Researcher: The target is Prp, a ribosomal processing cysteine protease from Eubacteriales, and the binder is a nanobody.

Target sequence: MTRAVLFEDAAGRITGVSVKGHSGYAEEGSDIVCAGISTLLITIDQALCSLVGLSPIEHGGEDGFAEVLLPPGITDKQMAQAQLLFGALRIGFSAIAEQYPAYFRLTTRKVH

Starting nanobody: EVQLVESGGGLVQAGGSLRLSCVASGIILSGRGLAWYRQPPGNERDWVATIRGDTINYADSVKGRFTVSRDNAKNTLYLQMNSLEPEDTATYYCWDSRTEIWGQGTLVTVSS

With each chain numbered sequentially, without an antibody scheme, where is the site?

Modeller: On the target it spans helical residues including Asp45 and Cys49, the loop from Gly53 to Pro56, the strand from Ile57 to His59, and a second loop around Pro72. The nanobody meets it with CDR2, CDR3 and framework residues Tyr37, Trp47 and Trp102. All structures and binding effects here are model predictions, not experimental findings.

Researcher: What happens when the nanobody takes G33F in CDR1 with S97P and R98L in CDR3?

Modeller: The calculation strongly disfavors this mutant and finds no reliable binding pose. Binder Gly33 only grazes the target's Ser55, while Ser97 hydrogen-bonds to it and Arg98 brushes the target's Glu58 and His59. Proline cannot donate that bond, but any of the mutations could be responsible.

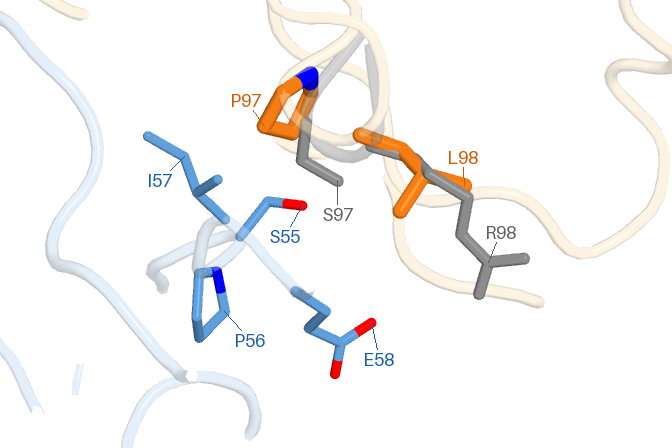
S97P and R98L are overlaid on the earlier pose near target Ser55 to Glu58, with old side chains gray, new ones orange and target residues blue. Only one of the repeated predictions is pictured each time, with dashes for its possible hydrogen bonds; the text follows the consensus of the predictions, so the two can differ.

Researcher: And G33Y alone?

Modeller: It is predicted to be very damaging, leaving no dependable pose. Glycine has no side chain, so there may be no room for a ring beside the target's Ser55.

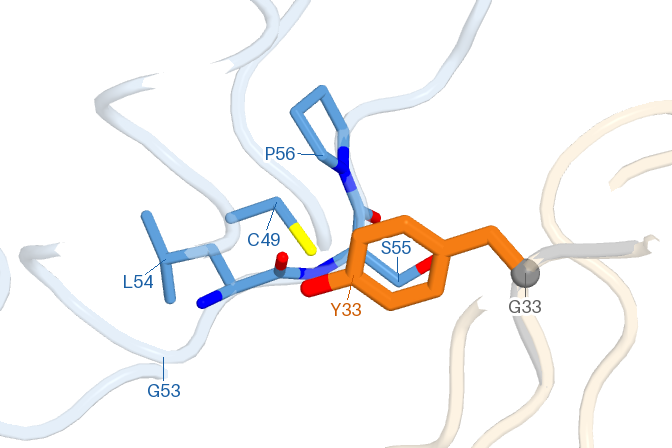
G33Y is overlaid on the earlier pose near target Cys49 and Gly53 to Pro56.

Researcher: What about G33L and S97G with N57Y in CDR2?

Modeller: They are predicted to destabilize the complex greatly, and its geometry becomes uncertain. Binder Asn57 normally hydrogen-bonds to the backbone of target Cys49 and rests on target Gly53. This mutant adds bulk there and at position 33 while removing Ser97's hydroxyl, so the causes cannot be separated.

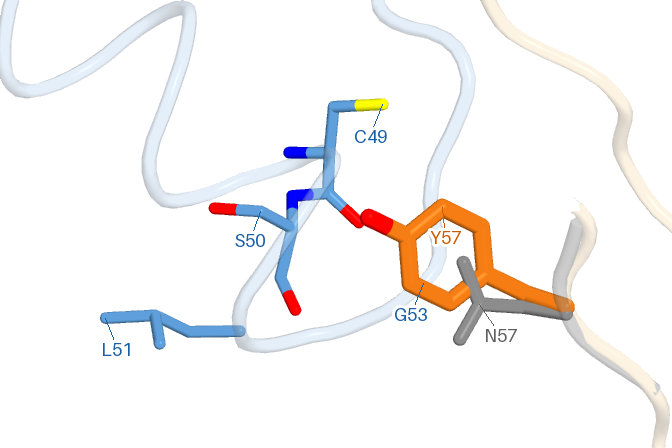
N57Y is overlaid on the earlier pose near target Cys49, Ser50 and Gly53.

Researcher: How does N57A fare?

Modeller: It is predicted to be highly advantageous and becomes the best design so far. Alanine gives up the hydrogen bond to target Cys49 but still touches target Gly53, and binder Thr50 now packs there too. A small side chain probably lets CDR2 fit more snugly against this loop.

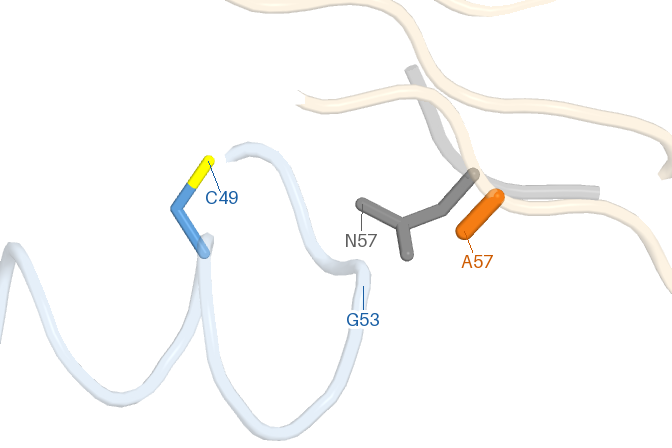
N57A is shown with target Cys49 and Gly53.

Researcher: Keeping Ala57, what do T55R in CDR2 and E100R in CDR3 do?

Modeller: The pair is heavily disfavored by the calculation, with no convincing pose. Binder Thr55 ordinarily lies against target Cys49, while Glu100 lies against target Ile57 and hydrogen-bonds to His59. Long, positive side chains may suit one or both places poorly.

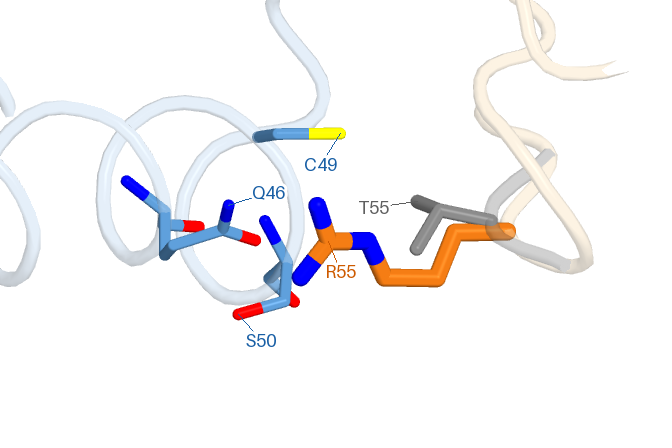
T55R is overlaid on the earlier pose near target Gln46, Cys49 and Ser50.

Researcher: And E100H by itself?

Modeller: That is predicted to be severely damaging, and no clear pose emerges. A shorter, mostly neutral ring presumably cannot reproduce glutamate's reach along target Ile57 to His59.

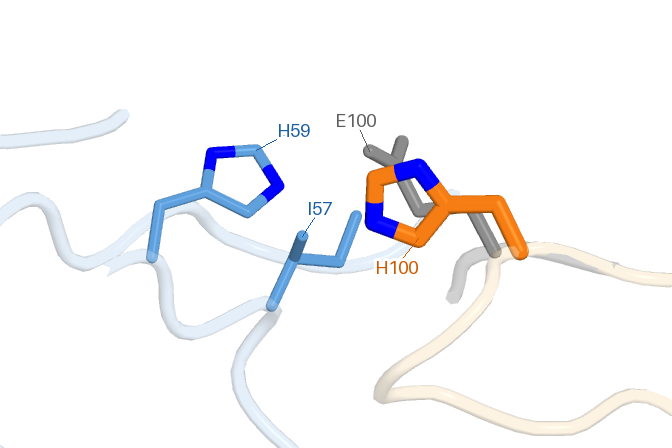
E100H is shown with target Ile57 and His59.

Researcher: How about G33S with A57N?

Modeller: The prediction is a large destabilization. Binder Ser33 only skims target Ser55. Asn57 recovers its bond to the Cys49 backbone, binder Arg52 gains one to the backbone of target Asp45, and Trp47 reaches target Gly53, but Thr50 loses its packing there. Extra hydrogen bonds do not ensure a better design. This agrees with the preference for Ala57, though Ser33 may contribute.

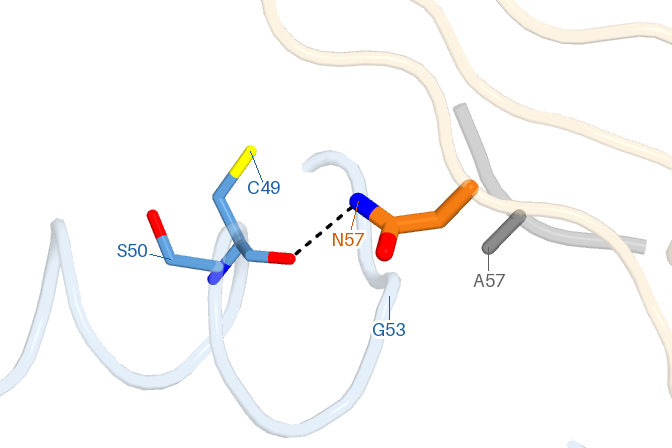
A57N is shown with target Cys49, Ser50 and Gly53.

Researcher: What do G33N, T55S and R98L give?

Modeller: The calculation strongly disfavors them and cannot place the nanobody with confidence. They add a side chain near target Ser55, trim the threonine that meets target Cys49, and remove a positive charge near target Glu58. No single cause stands out.

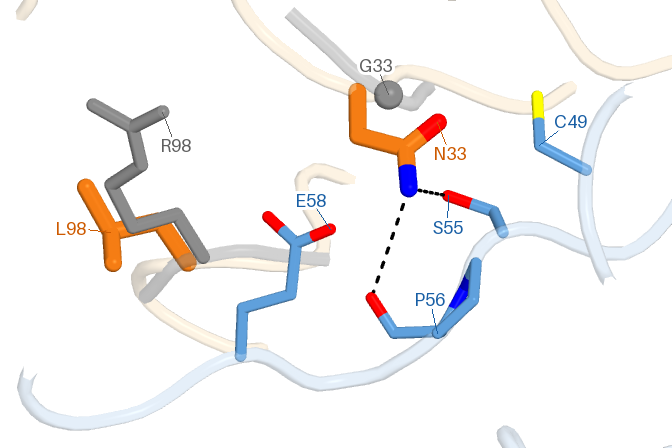
G33N and R98L are shown with target Cys49, Ser55, Pro56 and Glu58.

Researcher: And I28T in CDR1, with G33S and T55F?

Modeller: This mutant is predicted to be very damaging. Position 28 has no lasting target contact either way. Binder Ser33 hydrogen-bonds to target Ser55, and Phe55 spreads across target Cys49, Ser50 and Gly53. Meanwhile binder Ala57 leaves Gly53 and Ser97 loses its bond to Ser55, suggesting that new contacts displace existing ones.

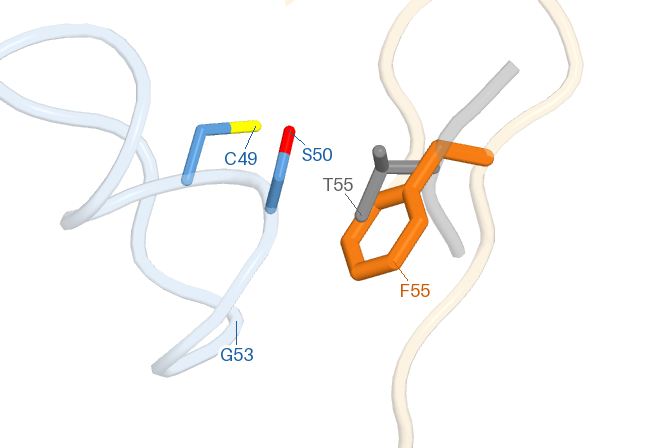
T55F is shown with target Cys49, Ser50 and Gly53.

Researcher: What does G33V do?

Modeller: It is predicted to destabilize the complex sharply, with no trustworthy pose. Even this modest branched side chain seems unwelcome near target Ser55, perhaps through crowding or because CDR1 needs glycine's backbone freedom.

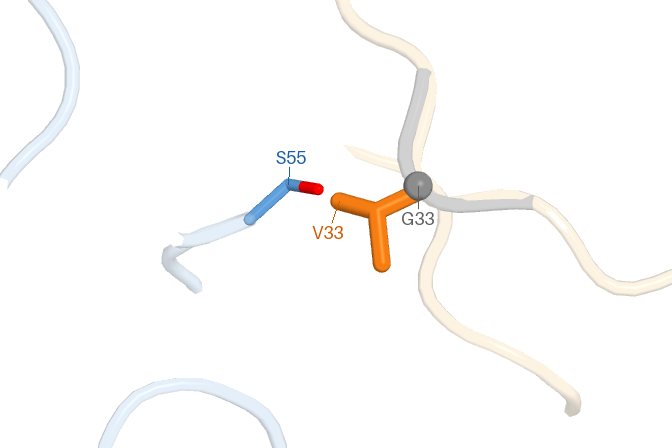
G33V is overlaid on the earlier pose near target Ser55.

Researcher: What about G33P with T55S?

Modeller: Together they are strongly disfavored by the calculation. Binder Pro33 makes only glancing contact with target Ser55, as glycine does, while the serine at binder position 55 no longer holds against target Cys49. The missing methyl group could matter, as could proline's rigidity.

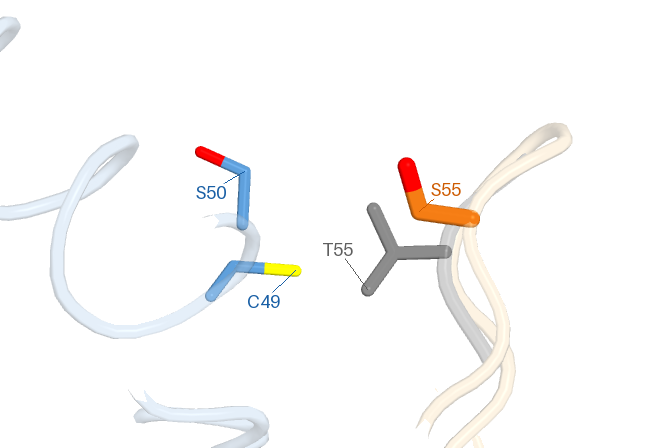
T55S is shown with target Cys49 and Ser50.

Researcher: And R52K in CDR2, with S97R and E100I?

Modeller: These are predicted to be severely damaging, and the pose is unresolved. Binder Arg52 normally forms salt bridges with target Asp45 and Glu58, which lysine's smaller charged tip may struggle to span. The other mutations replace Ser97, bonded to target Ser55 and the Pro56 backbone, and Glu100, bonded to His59, so the blame is unclear.

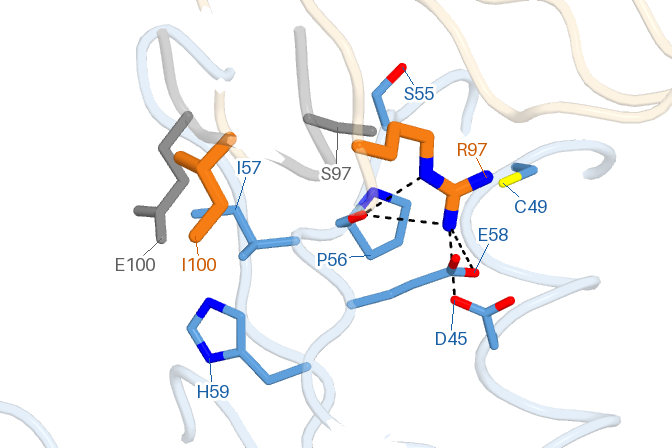
S97R and E100I are shown with target residues including Ser55, Pro56, Ile57 and His59.

Researcher: How do G33S and T55F fare without I28T?

Modeller: They too are predicted to destabilize the complex greatly. Binder Ser33 again bonds to target Ser55, and Phe55 covers target Cys49, Ser50 and Gly53, this time with the other contacts intact. Displacement therefore cannot be the whole story, and the contacts do not explain this result.

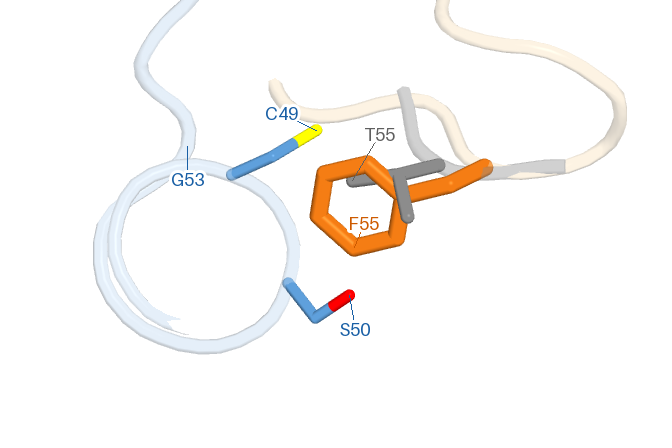
T55F is shown with target Cys49, Ser50 and Gly53.

Researcher: What about L34N in CDR1, I51F in CDR2 and S97N?

Modeller: The calculation favors this mutant, making it the best design so far. Binder Asn97 drops serine's hydrogen bond to target Ser55 but keeps the packing there and the bond to the Pro56 backbone. It adds a backbone-to-backbone bond with target Glu58, and binder Arg98 now forms a salt bridge with that glutamate. Position 34 still only brushes Ser55, and position 51 makes no persistent contact. A better CDR3 fit along the strand is plausible, but none of the mutations is isolated.

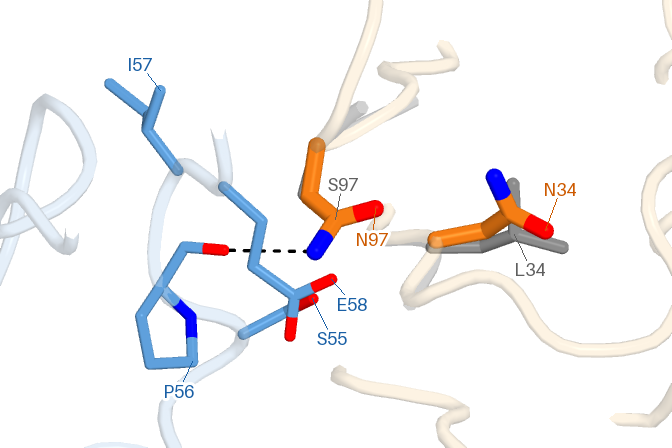
S97N and L34N are shown with target Ser55 to Glu58.

Researcher: Building on that, what do N34Q and I56T in CDR2 do?

Modeller: They are predicted to be advantageous, and both carry into the best design so far. Binder Gln34, like asparagine, scarcely reaches target Ser55, and position 56 has no regular contact before or after. The contacts leave this gain unexplained.

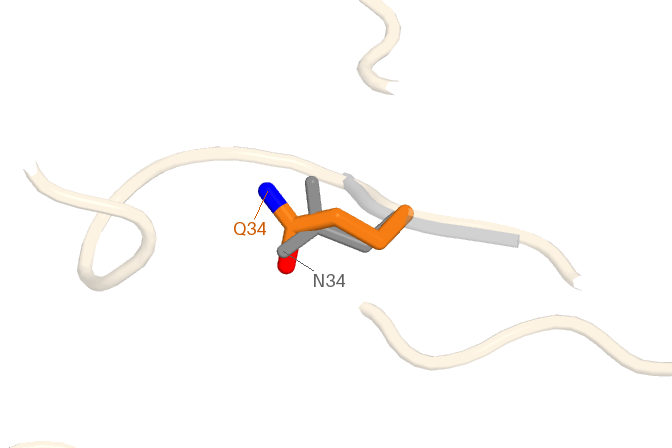
N34Q is shown, with no target residue close enough to draw.

Researcher: And G33L and A57H with W95M in CDR3?

Modeller: The prediction is severe damage, with no credible pose. Binder Trp95 otherwise packs against target Ile57, Pro71 and Pro72, a nonpolar patch that methionine would probably cover less fully. Added bulk near target Ser55 and Gly53 could equally be at fault.

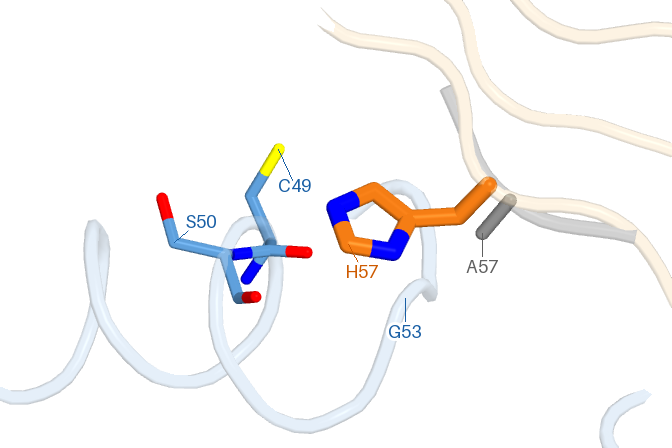
A57H is shown with target Cys49, Ser50 and Gly53.

Researcher: What about G33L, R52K and W95S?

Modeller: They are heavily disfavored by the calculation, which settles on no firm pose. Serine removes the ring covering the target's nonpolar patch, lysine alters the link to target Asp45 and Glu58, and leucine may crowd target Ser55. Their separate effects are unknown.

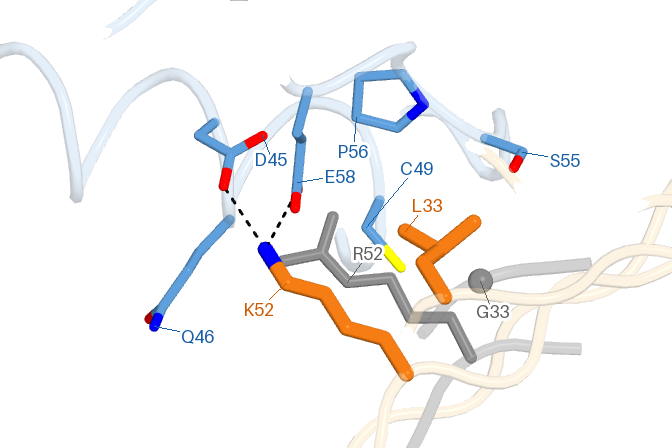
R52K and G33L are shown with target residues including Asp45, Cys49, Ser55 and Glu58.

Researcher: Which design is best overall?

Modeller: The one carrying L34Q, I51F, I56T, N57A and S97N. The calculation favors it over the start by a wide margin and is confident in its interface.

Final nanobody: EVQLVESGGGLVQAGGSLRLSCVASGIILSGRGQAWYRQPPGNERDWVATFRGDTTAYADSVKGRFTVSRDNAKNTLYLQMNSLEPEDTATYYCWDNRTEIWGQGTLVTVSS

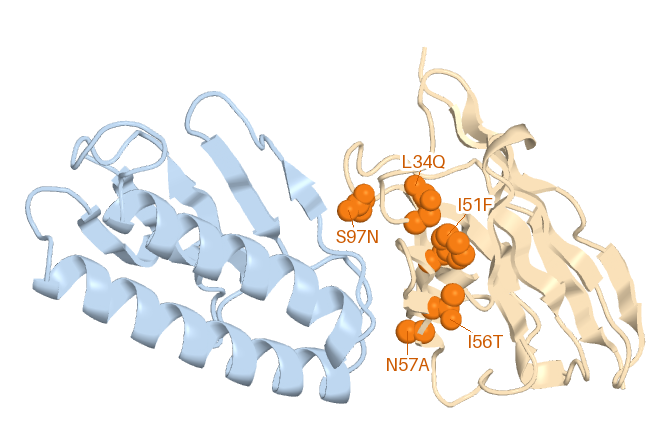
The final complex has the target in pale blue, the binder in pale orange and side chains differing from the start as orange spheres.

Researcher: What does this target want from a binder?

Modeller: The predictions favor glycine at binder position 33, a small alanine at 57 against target Gly53, and Glu100 reaching target His59. Single mutations support those choices.

The remaining preferences rest on contacts and combined mutations. Binder aromatics Tyr37, Trp95 and Trp102 cover the target's Pro72 loop, while Trp47 bonds to the Gly73 backbone and packs against Gln78. Positive Arg52 pairs with target Asp45 and Glu58, and Arg98 also pairs with Glu58. Compact Thr50 and Thr55 fit against target Gly53 and Cys49 respectively, and polar Asn97 follows the target backbone from Pro56 to Glu58. Gln34, Phe51 and Thr56 accompany predicted gains without a clear interface role.

The predictions argue against side chains at position 33, enlarging Ala57 or replacing Glu100, and against judging a mutation only by the contacts it adds.